# Binding a strand edge on a DUF4136 domain

An exposed β-strand edge poses two chemical problems at once. Its backbone offers hydrogen bonds that demand a well-aligned partner, while the side chains around it mix greasy surface with charges that are costly to bury unpaired. Here the edge belongs to a DUF4136 domain-containing protein from Pseudomonadota, and the partner is an 88-residue minibinder.

Target sequence: MQVSRLLAALLLTSATQAFAADPSYLLVDHSNASLMDKTTAQEVWASKGPAKFYKFYPVKKWGFATDVEGGFDADKNCIITARTTMLPRGVKVDTLVLRPAKSATTFGVQANATVEQCKALAKAKLSDSMDAVRTALLHD

Starting binder: MRIEELPGGFFRVTATNDDGNTFPFLYGPPVFDVENAVFVASAIDIVPEDPDVDPDDLSEDEQWEASDRLQRYLDRRMLRLLRRARRR

Predicted structure:
């Protein structure tokens, strides 16, 4: 099938704005690896669908950083802090700089959690922080 | 790296690079929503007091360290607020 060459080239360049697809933002994950992996953070972001603010914040100028921290306390509570921050892109490829930024931070606690439940809480709170920052950007 | 709480709920975060140059940043007052356990913060660009300092001389790692320390500071503040609200 000759069609796959064109589709592969489009996928490889990622420069193509697919029809009806939202522009892709750089997302850099700085999370505690025991709670959140970079692929999961990317997938949660992608699941949010179109970013209505993309015309005000071009993907070539702006990106997002994600950061999940926490773990278990002495009483076996899972305590999660999750943050999503919009930041300007740096000069280097795949970098962000600490300049005009907007962030949202969310918190979660789950008593008697297993490791897998704590990771699920981490994912949920990261998703909530993404929703919060996206909402805040629409009110600017 | 230093964090200073200012009047009106603003924060000044001062990062220092390997050469000893300092890079101050101003953050607007965080909006805390204790009931929903979320806060929103906005960084405000500031002009360095030393006009010869290029803000771009702060490395990516130094920028992330400064951001991480501010995050942990605000997280502790929020956790204290959440604990007080739950004791009622």
């Amino acid at each position: 099938m000759q069609v796959s060459r064109l589709l592969a080239a489009l996928l490889l360049t990622s420069a193509t704005q697919a029809f009806a697809a939202d522009p892709s933002y750089l997302l850099v994950d700085h999370s505690n690896a025991s709670l959140m992996d970079k692929t999961t953070a990317q997938e949660v972001w992608a699941s949010k669908g179109p970013a209505k603010f993309y015309k005000f914040y071009p993907v070539k100028k702006w990106g997002f950083a994600t950061d999940v921290e926490g773990g278990f306390d002495a009483d076996k509570n899972c305590i999660i802090t999750a943050r999503t921050t919009m930041l300007p892109r740096g000069v280097k490829v795949d970098t962000l700089v600490l300049r005009p930024a907007k962030s949202a931070t969310t918190f979660g606690v789950q008593a008697n959690a297993t490791v897998e439940q704590c990771k699920a809480l981490a994912k949920a709170k990261l998703s909530d922080s993404m929703d919060a920052v996206r909402t805040a950007l629409l009110h600017d | 790296m230093r964090i200073e709480e200012l009047p009106g709920g603003f924060f000044r975060v001062t990062a220092t690079n390997d050469d000893g140059n300092t890079f101050p940043f101003l953050y607007g007052p965080p909006v805390f929503d204790v009931e929903n356990a979320v806060f929103v913060a906005s960084a405000i660009d500031i002009v360095p007091e030393d006009p010869d300092v290029d803000p771009d001389d702060l490395s990516e790692d130094e920028q992330w360290e400064a951001s991480d320390r501010l995050q942990r500071y605000l997280d502790r503040r929020m956790l204290r607020l959440l604990r007080r609200a739950r004791r009622r």

All structures and binding outcomes here are computed, not measured in the lab.

Initially, binder residues 37 to 43, in strand 5, pair with the target's strand from Phe107 back to Ala101. The binder's helix 1 lies alongside, covering the target's Arg83, Leu87, Leu98 and Phe107. Each variant edits the incumbent, the best binder so far, and is compared with it.

## The helix and the paired strand

Should Ser67His be adopted, the target is predicted to be held more tightly. In the binder's helix, serine rests against the target's Leu98, whereas histidine reaches Pro100. The ring plausibly offers this nonpolar loop more surface than a small hydroxyl side chain can. His67 is carried forward.

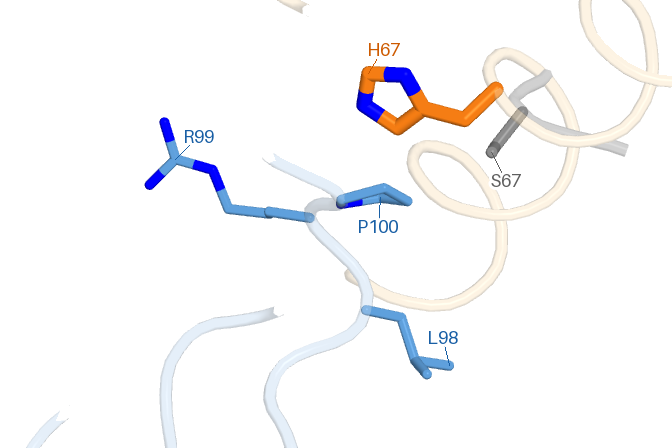
Ser67His near the target's Leu98, Arg99 and Pro100, with the old binder laid onto the new pose, the old side chain gray, the new one orange and target residues blue. These views use one predicted model apiece and draw its polar contacts as dashes; the discussion ignores those that don't recur across predictions.

Introducing Phe39Met and Ala41Asn is expected to raise binding. Both strand positions keep their backbone hydrogen bonds, to the target's Thr105 and Ser103 respectively, and methionine covers Thr105 and Phe107 as phenylalanine did. The binder's Ile46 and Asp75 gain contact with the target's Arg99 and Thr81, while its Ala37 side chain leaves Phe107 and His67 leaves Pro100. Flexible methionine may let the interface settle, but neither edit can be credited alone. Both join the incumbent.

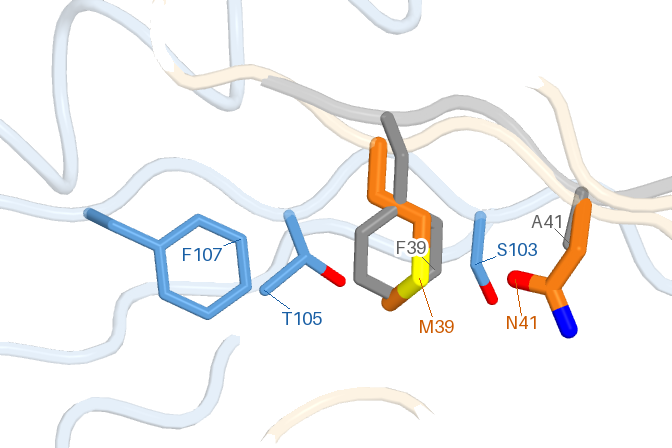
Phe39Met and Ala41Asn with the target's Ser103, Thr105 and Phe107.

Asp75His with Leu82Ala, both in the helix, strongly disfavors binding in the prediction. The aspartate had formed a salt bridge with the target's Arg83 and touched Thr81 and Phe107, and the leucine had also covered Phe107. The variant cannot be placed reliably on the target. Losing a charge pair, a hydrophobic contact or both could be responsible. Neither edit is kept.

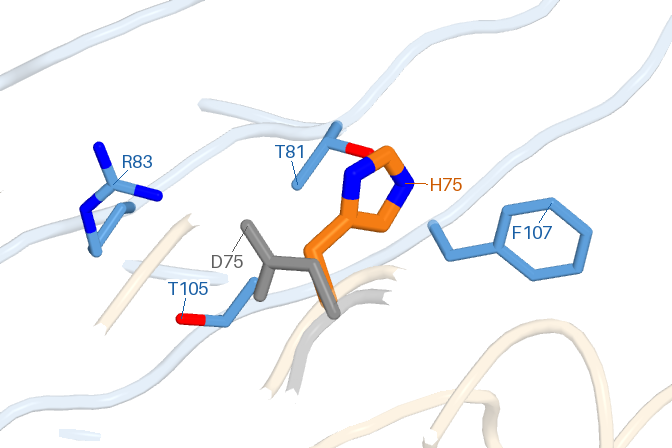
Asp75His with the target's Thr81, Arg83, Thr105 and Phe107.

For the mutant Gln71Met with Leu82Tyr, modelled binding is greatly diminished. Methionine still lies against the target's Arg83 but cannot make glutamine's hydrogen bond to Ser103. Tyrosine trades leucine's contact with the target's Phe107 for one with Val109. This pairing cannot show which change does the damage, and the incumbent stands.

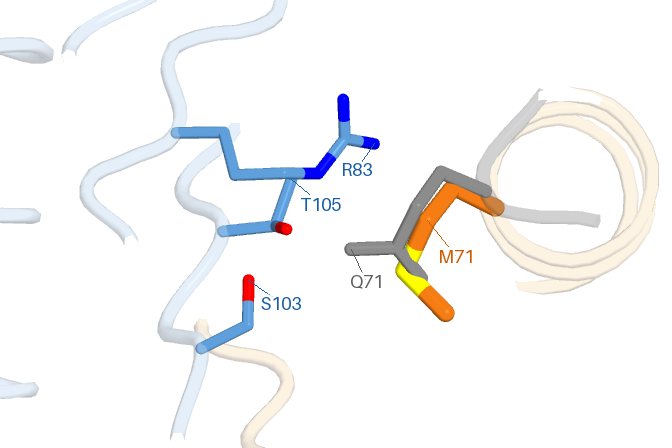
Gln71Met with the target's Arg83, Ser103 and Thr105.

Should Ala43Gly, Ile44Leu and Gln71Met be adopted, the target is expected to be held about as tightly. Glycine keeps the backbone bond to the target's Ala101 but loses side-chain contact there, while leucine settles against Pro100, which isoleucine only grazed. Met71 again gives up the bond to the target's Ser103. Gains and losses may cancel, and nothing is carried forward.

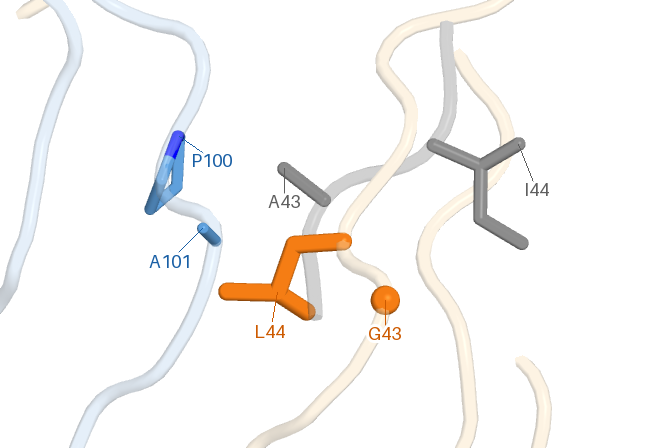
Ala43Gly and Ile44Leu near the target's Pro100 and Ala101, with the old binder laid onto the new pose.

Introducing Ser42Asp and Gln71Met is predicted to leave binding roughly intact. Aspartate turns serine's hydrogen bond with the target's Lys102 into a salt bridge, but the neighboring Ala43 loses its backbone bond to the target's Ala101. Met71 stays against the target's Arg83 without bonding to Ser103, so that bond looks dispensable. The incumbent is unchanged.

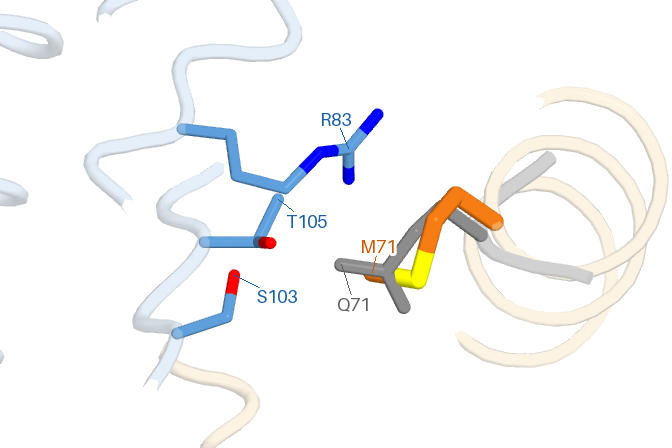
Gln71Met with the target's Arg83, Ser103 and Thr105.

## Around the target's Phe107 and along the strand edge

Leu82Tyr alone, in the binder's helix, strongly disfavors predicted binding. Where leucine touched the target's Phe107, tyrosine spreads across Phe107, Gly108 and Val109, and the binder's Arg83 gains a salt bridge with the target's Asp73. Farther along, however, contacts with the target's Ala101, Arg99 and Leu87 are lost. The larger, more polar side chain may shift the binder's seating, and this edit suffices to explain the earlier drop alongside Gln71Met. Leu82 stays.

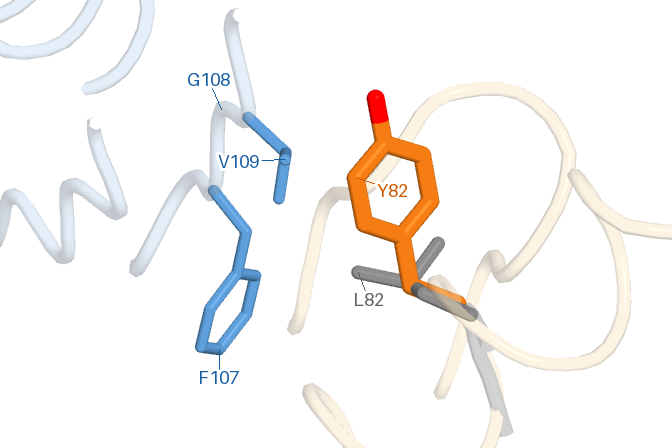
Leu82Tyr with the target's Phe107, Gly108 and Val109.

For the mutant Ala37Gly, computed binding is diminished. The backbone bond to the target's Phe107 survives, but the binder's Trp64, His67 and Asp75 lose contact with the target's Leu87, Leu98 and Thr81, respectively. Glycine's flexibility may loosen the start of the strand and, through it, the helix. The edit is dropped.

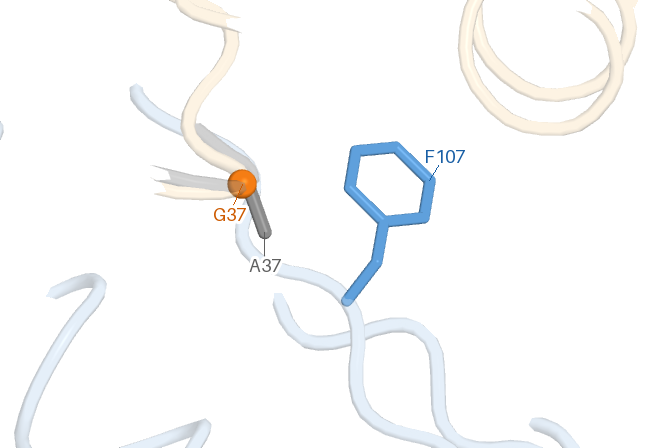
Ala37Gly with the target's Phe107.

Should Ser42Asp be adopted alone, the target is predicted to be held more weakly. A salt bridge again replaces the hydrogen bond to the target's Lys102, while the binder's Ile46 leaves the target's Arg99. An exposed charge pair may barely repay the cost of shedding water. Since the same edit is neutral alongside Gln71Met, methionine may have offset a loss there. The incumbent stands.

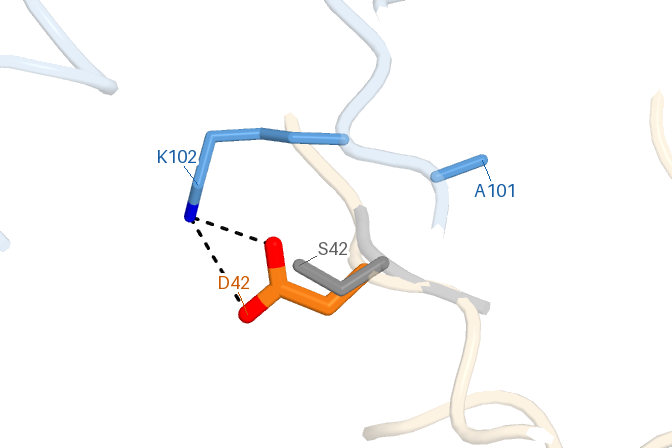
Ser42Asp with the target's Ala101 and Lys102.

Introducing Asn41Ser and Pro55Val is expected to leave binding about the same. Serine keeps the strand pairing with the target's Ser103 and adds another hydrogen bond to it. Valine, in a binder loop, rests on the target's Arg99, which proline only brushed, while the binder's Val40 leaves the target's Ala104. The new contacts bring no net gain, and this variant is set aside.

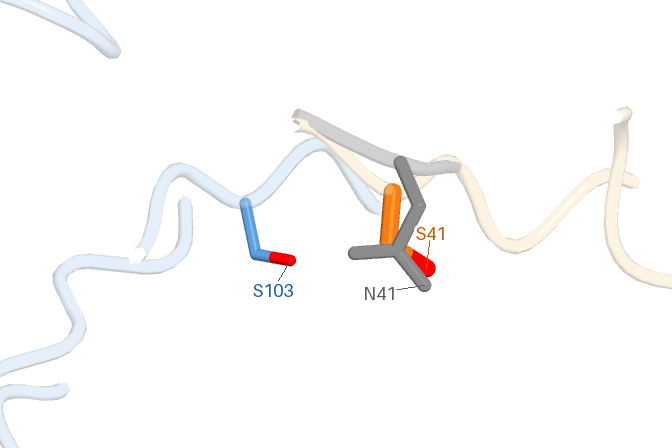
Asn41Ser with the target's Ser103.

Ala37Gln with Val38Ile, within the binder's strand, disfavors binding as modelled. Position 37 retains its backbone bond to the target's Phe107, and isoleucine, like valine, only skims Thr105, Thr106 and Ala132. The binder's His67 regains the target's Pro100. These contacts do not explain the decline, and neither edit is retained.

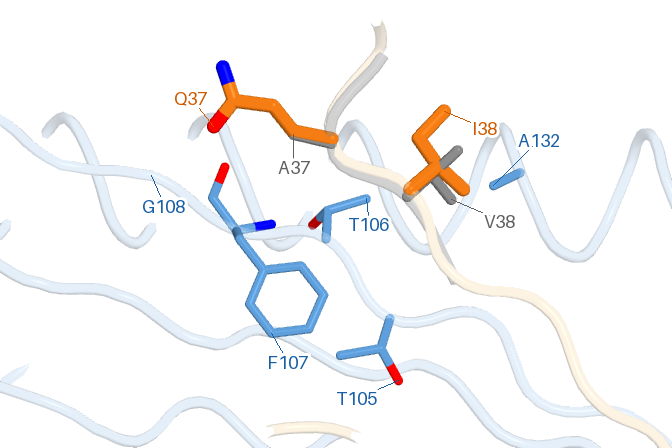
Ala37Gln and Val38Ile with the target's Thr105, Thr106, Phe107, Gly108 and Ala132.

For the mutant Met39Lys with Ala43Leu, predicted binding is sharply diminished. Lysine keeps methionine's contacts with the target's Thr105, but loses Phe107 and brings a positive charge close to the target's Arg83. Leucine reaches the target's Arg99 and Pro100 at the expense of the backbone bond to Ala101. Charge repulsion and broken strand pairing are both plausible causes. The variant is discarded.

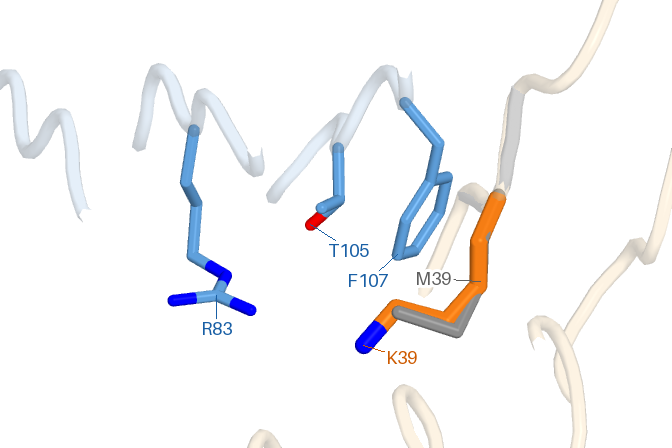
Met39Lys with the target's Arg83, Thr105 and Phe107.

Should Ala43Ile, Glu60Val and Leu82Tyr be adopted, the target is expected to be held far more weakly. Isoleucine preserves alanine's contacts with the target's Ala101 and adds Leu98, while position 60 has no lasting target contact before or after. Tyr82 hardly reaches the target's Phe107, and the binder's Met39 loses it too. Tyrosine is the likeliest cause, given its effect alone. The incumbent remains.

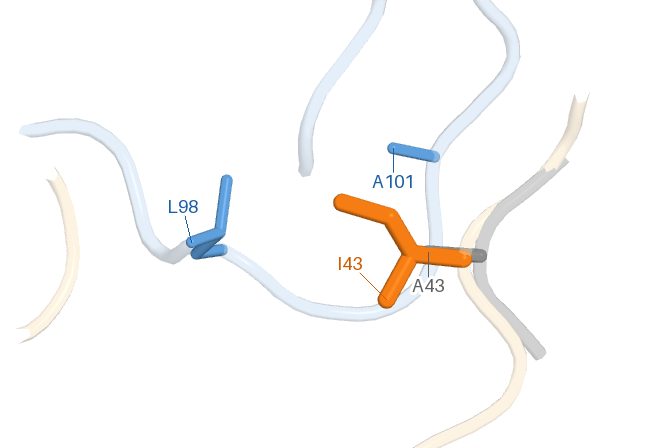
Ala43Ile with the target's Leu98 and Ala101.

Introducing Ala37Leu is predicted to lower binding steeply. Leucine keeps the backbone bond to the target's Phe107 and adds side-chain contact with it, so the contacts do not account for the loss. Taken with the glycine and glutamine variants, this suggests that position 37 suits a small side chain that still restrains the backbone. Ala37 stays.

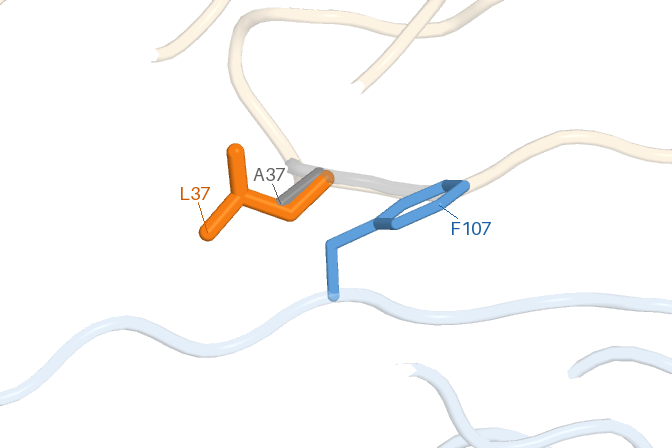
Ala37Leu with the target's Phe107.

Met78Tyr, in the binder's helix, strongly disfavors computed binding. Both residues lie against the target's Phe107, and the contacts offer no explanation. A rigid ring may fit this shared patch less well than a pliable methionine. Met78 is retained.

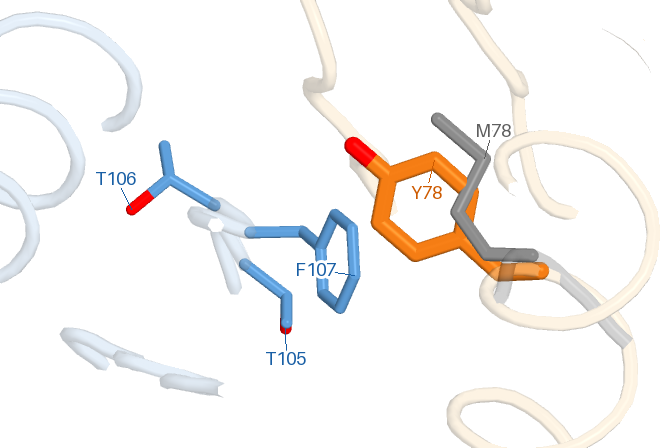
Met78Tyr with the target's Thr105, Thr106 and Phe107.

## The target's Leu98 loop and the middle of the helix

For the mutant combining Ser42Asp, Ala43Phe and Pro55Val, predicted binding is enhanced. Aspartate lies against the target's Lys102 and forms the salt bridge. Phenylalanine keeps the backbone bond to the target's Ala101 without alanine's side-chain contact, and valine, like proline, only brushes Arg99. The binder's His67 moves from the target's Leu98 to Pro100, while Ile46 and Trp64 lose Arg99 and Leu87. The contacts do not readily explain the gain. Ser42Asp is unfavorable alone, so the benefit seems to depend on its companions. All three edits are carried forward.

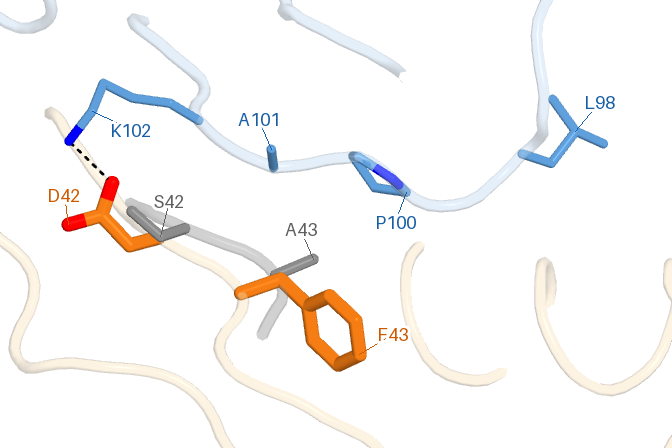
Ala43Phe and Ser42Asp with the target's Leu98, Pro100, Ala101 and Lys102.

Should Phe25Leu and Gln71Met be adopted, the target is predicted to be held more tightly. Leu25, in the binder's strand 3, just reaches the target's Leu98, where phenylalanine had no stable contact. Methionine lies against the target's Arg83 as glutamine did, and in this incumbent has no Ser103 bond to forfeit. The binder's Phe43, Val55 and Trp64 now settle on the target's Leu98, Arg99 and Leu87, respectively, although contacts with Thr106 and Pro100 fade. The pair may let this nonpolar cluster close up, and both edits join the incumbent.

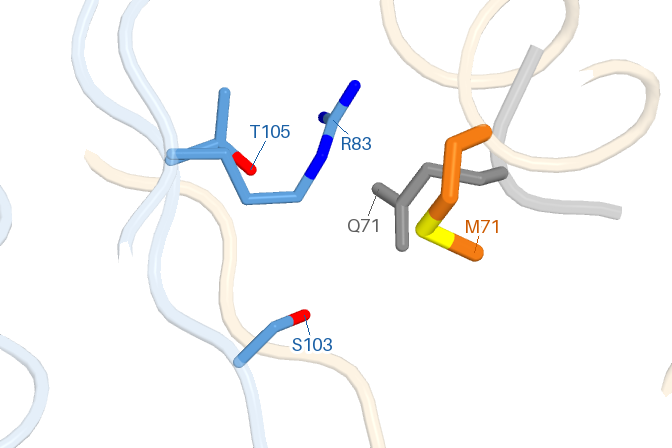
Gln71Met with the target's Arg83, Ser103 and Thr105.

Introducing Phe43Lys, Ile46Glu and Glu60Leu is expected to lower binding greatly. Lysine keeps the backbone bond to the target's Ala101 but gives up phenylalanine's coverage of Leu98, Arg99 and Ala101. Glu46 loses isoleucine's contact with the target's Arg99 and forms no salt bridge in return, and the binder's Val55 leaves Arg99 as well. Position 60 merely shifts from grazing the target's Val97 to grazing Leu96. Lost nonpolar contact is the likely cost, and the edits are not kept.

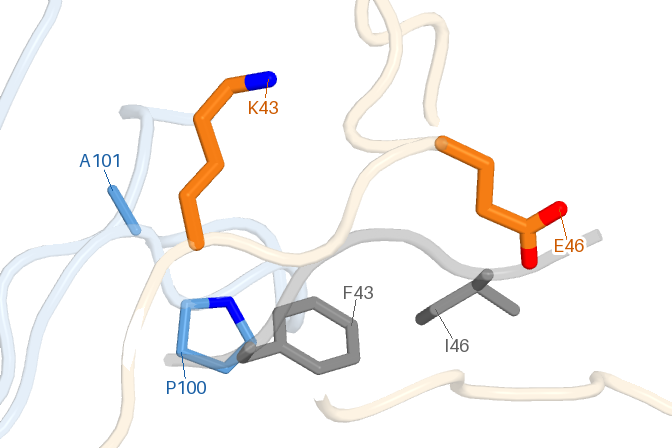
Phe43Lys and Ile46Glu near the target's Pro100 and Ala101, with the old binder laid onto the new pose.

## What the target asks of a binder

The best design overall carries Phe25Leu, Phe39Met, Ala41Asn, Ser42Asp, Ala43Phe, Pro55Val, Ser67His and Gln71Met. It is predicted to bind far better than the starting binder, with a confidently modelled interface.

Final binder: MRIEELPGGFFRVTATNDDGNTFPLLYGPPVFDVENAVMVNDFIDIVPEDPDVDVDDLSEDEQWEAHDRLMRYLDRRMLRLLRRARRR

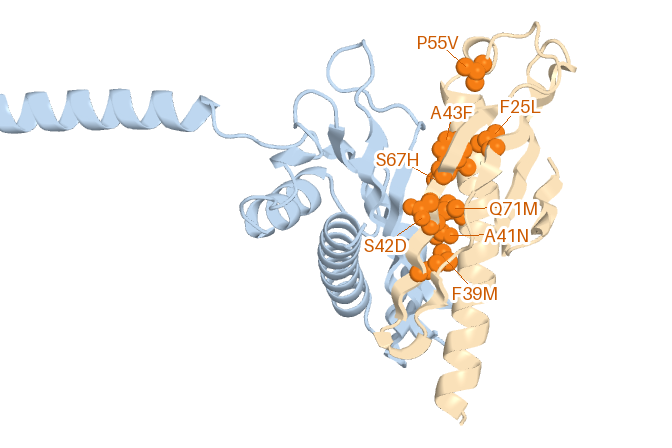
The final complex, with the target pale blue, the binder pale orange and side chains that differ from the start as orange spheres.

The predictions favor a strand whose positions 39, 41 and 43 pair with the target's Thr105, Ser103 and Ala101. Around the target's Phe107 they favor aliphatic side chains, namely the binder's Met39, Met78, Leu79 and Leu82, with a small Ala37 nearby. The target's Arg83 appears to suit an acidic partner, Asp75, with Met71 lying alongside.

At the other end, they favor nonpolar and aromatic cover: the binder's Phe43, Trp64 and His67 on the target's Leu98, and Ile46 and Val55 on Arg99, which also hydrogen-bonds to the binder's Gln63. The binder's Asp42 pairs with the target's Lys102, but sits near the target's like-charged Asp140 and is favored only in combination.

The predictions argue against tyrosine at 78 or 82 and against glycine or leucine at 37. Less directly, since these edits come in groups, they also discourage removing the acid at 75, placing lysine at 39, and putting charges at 43 and 46.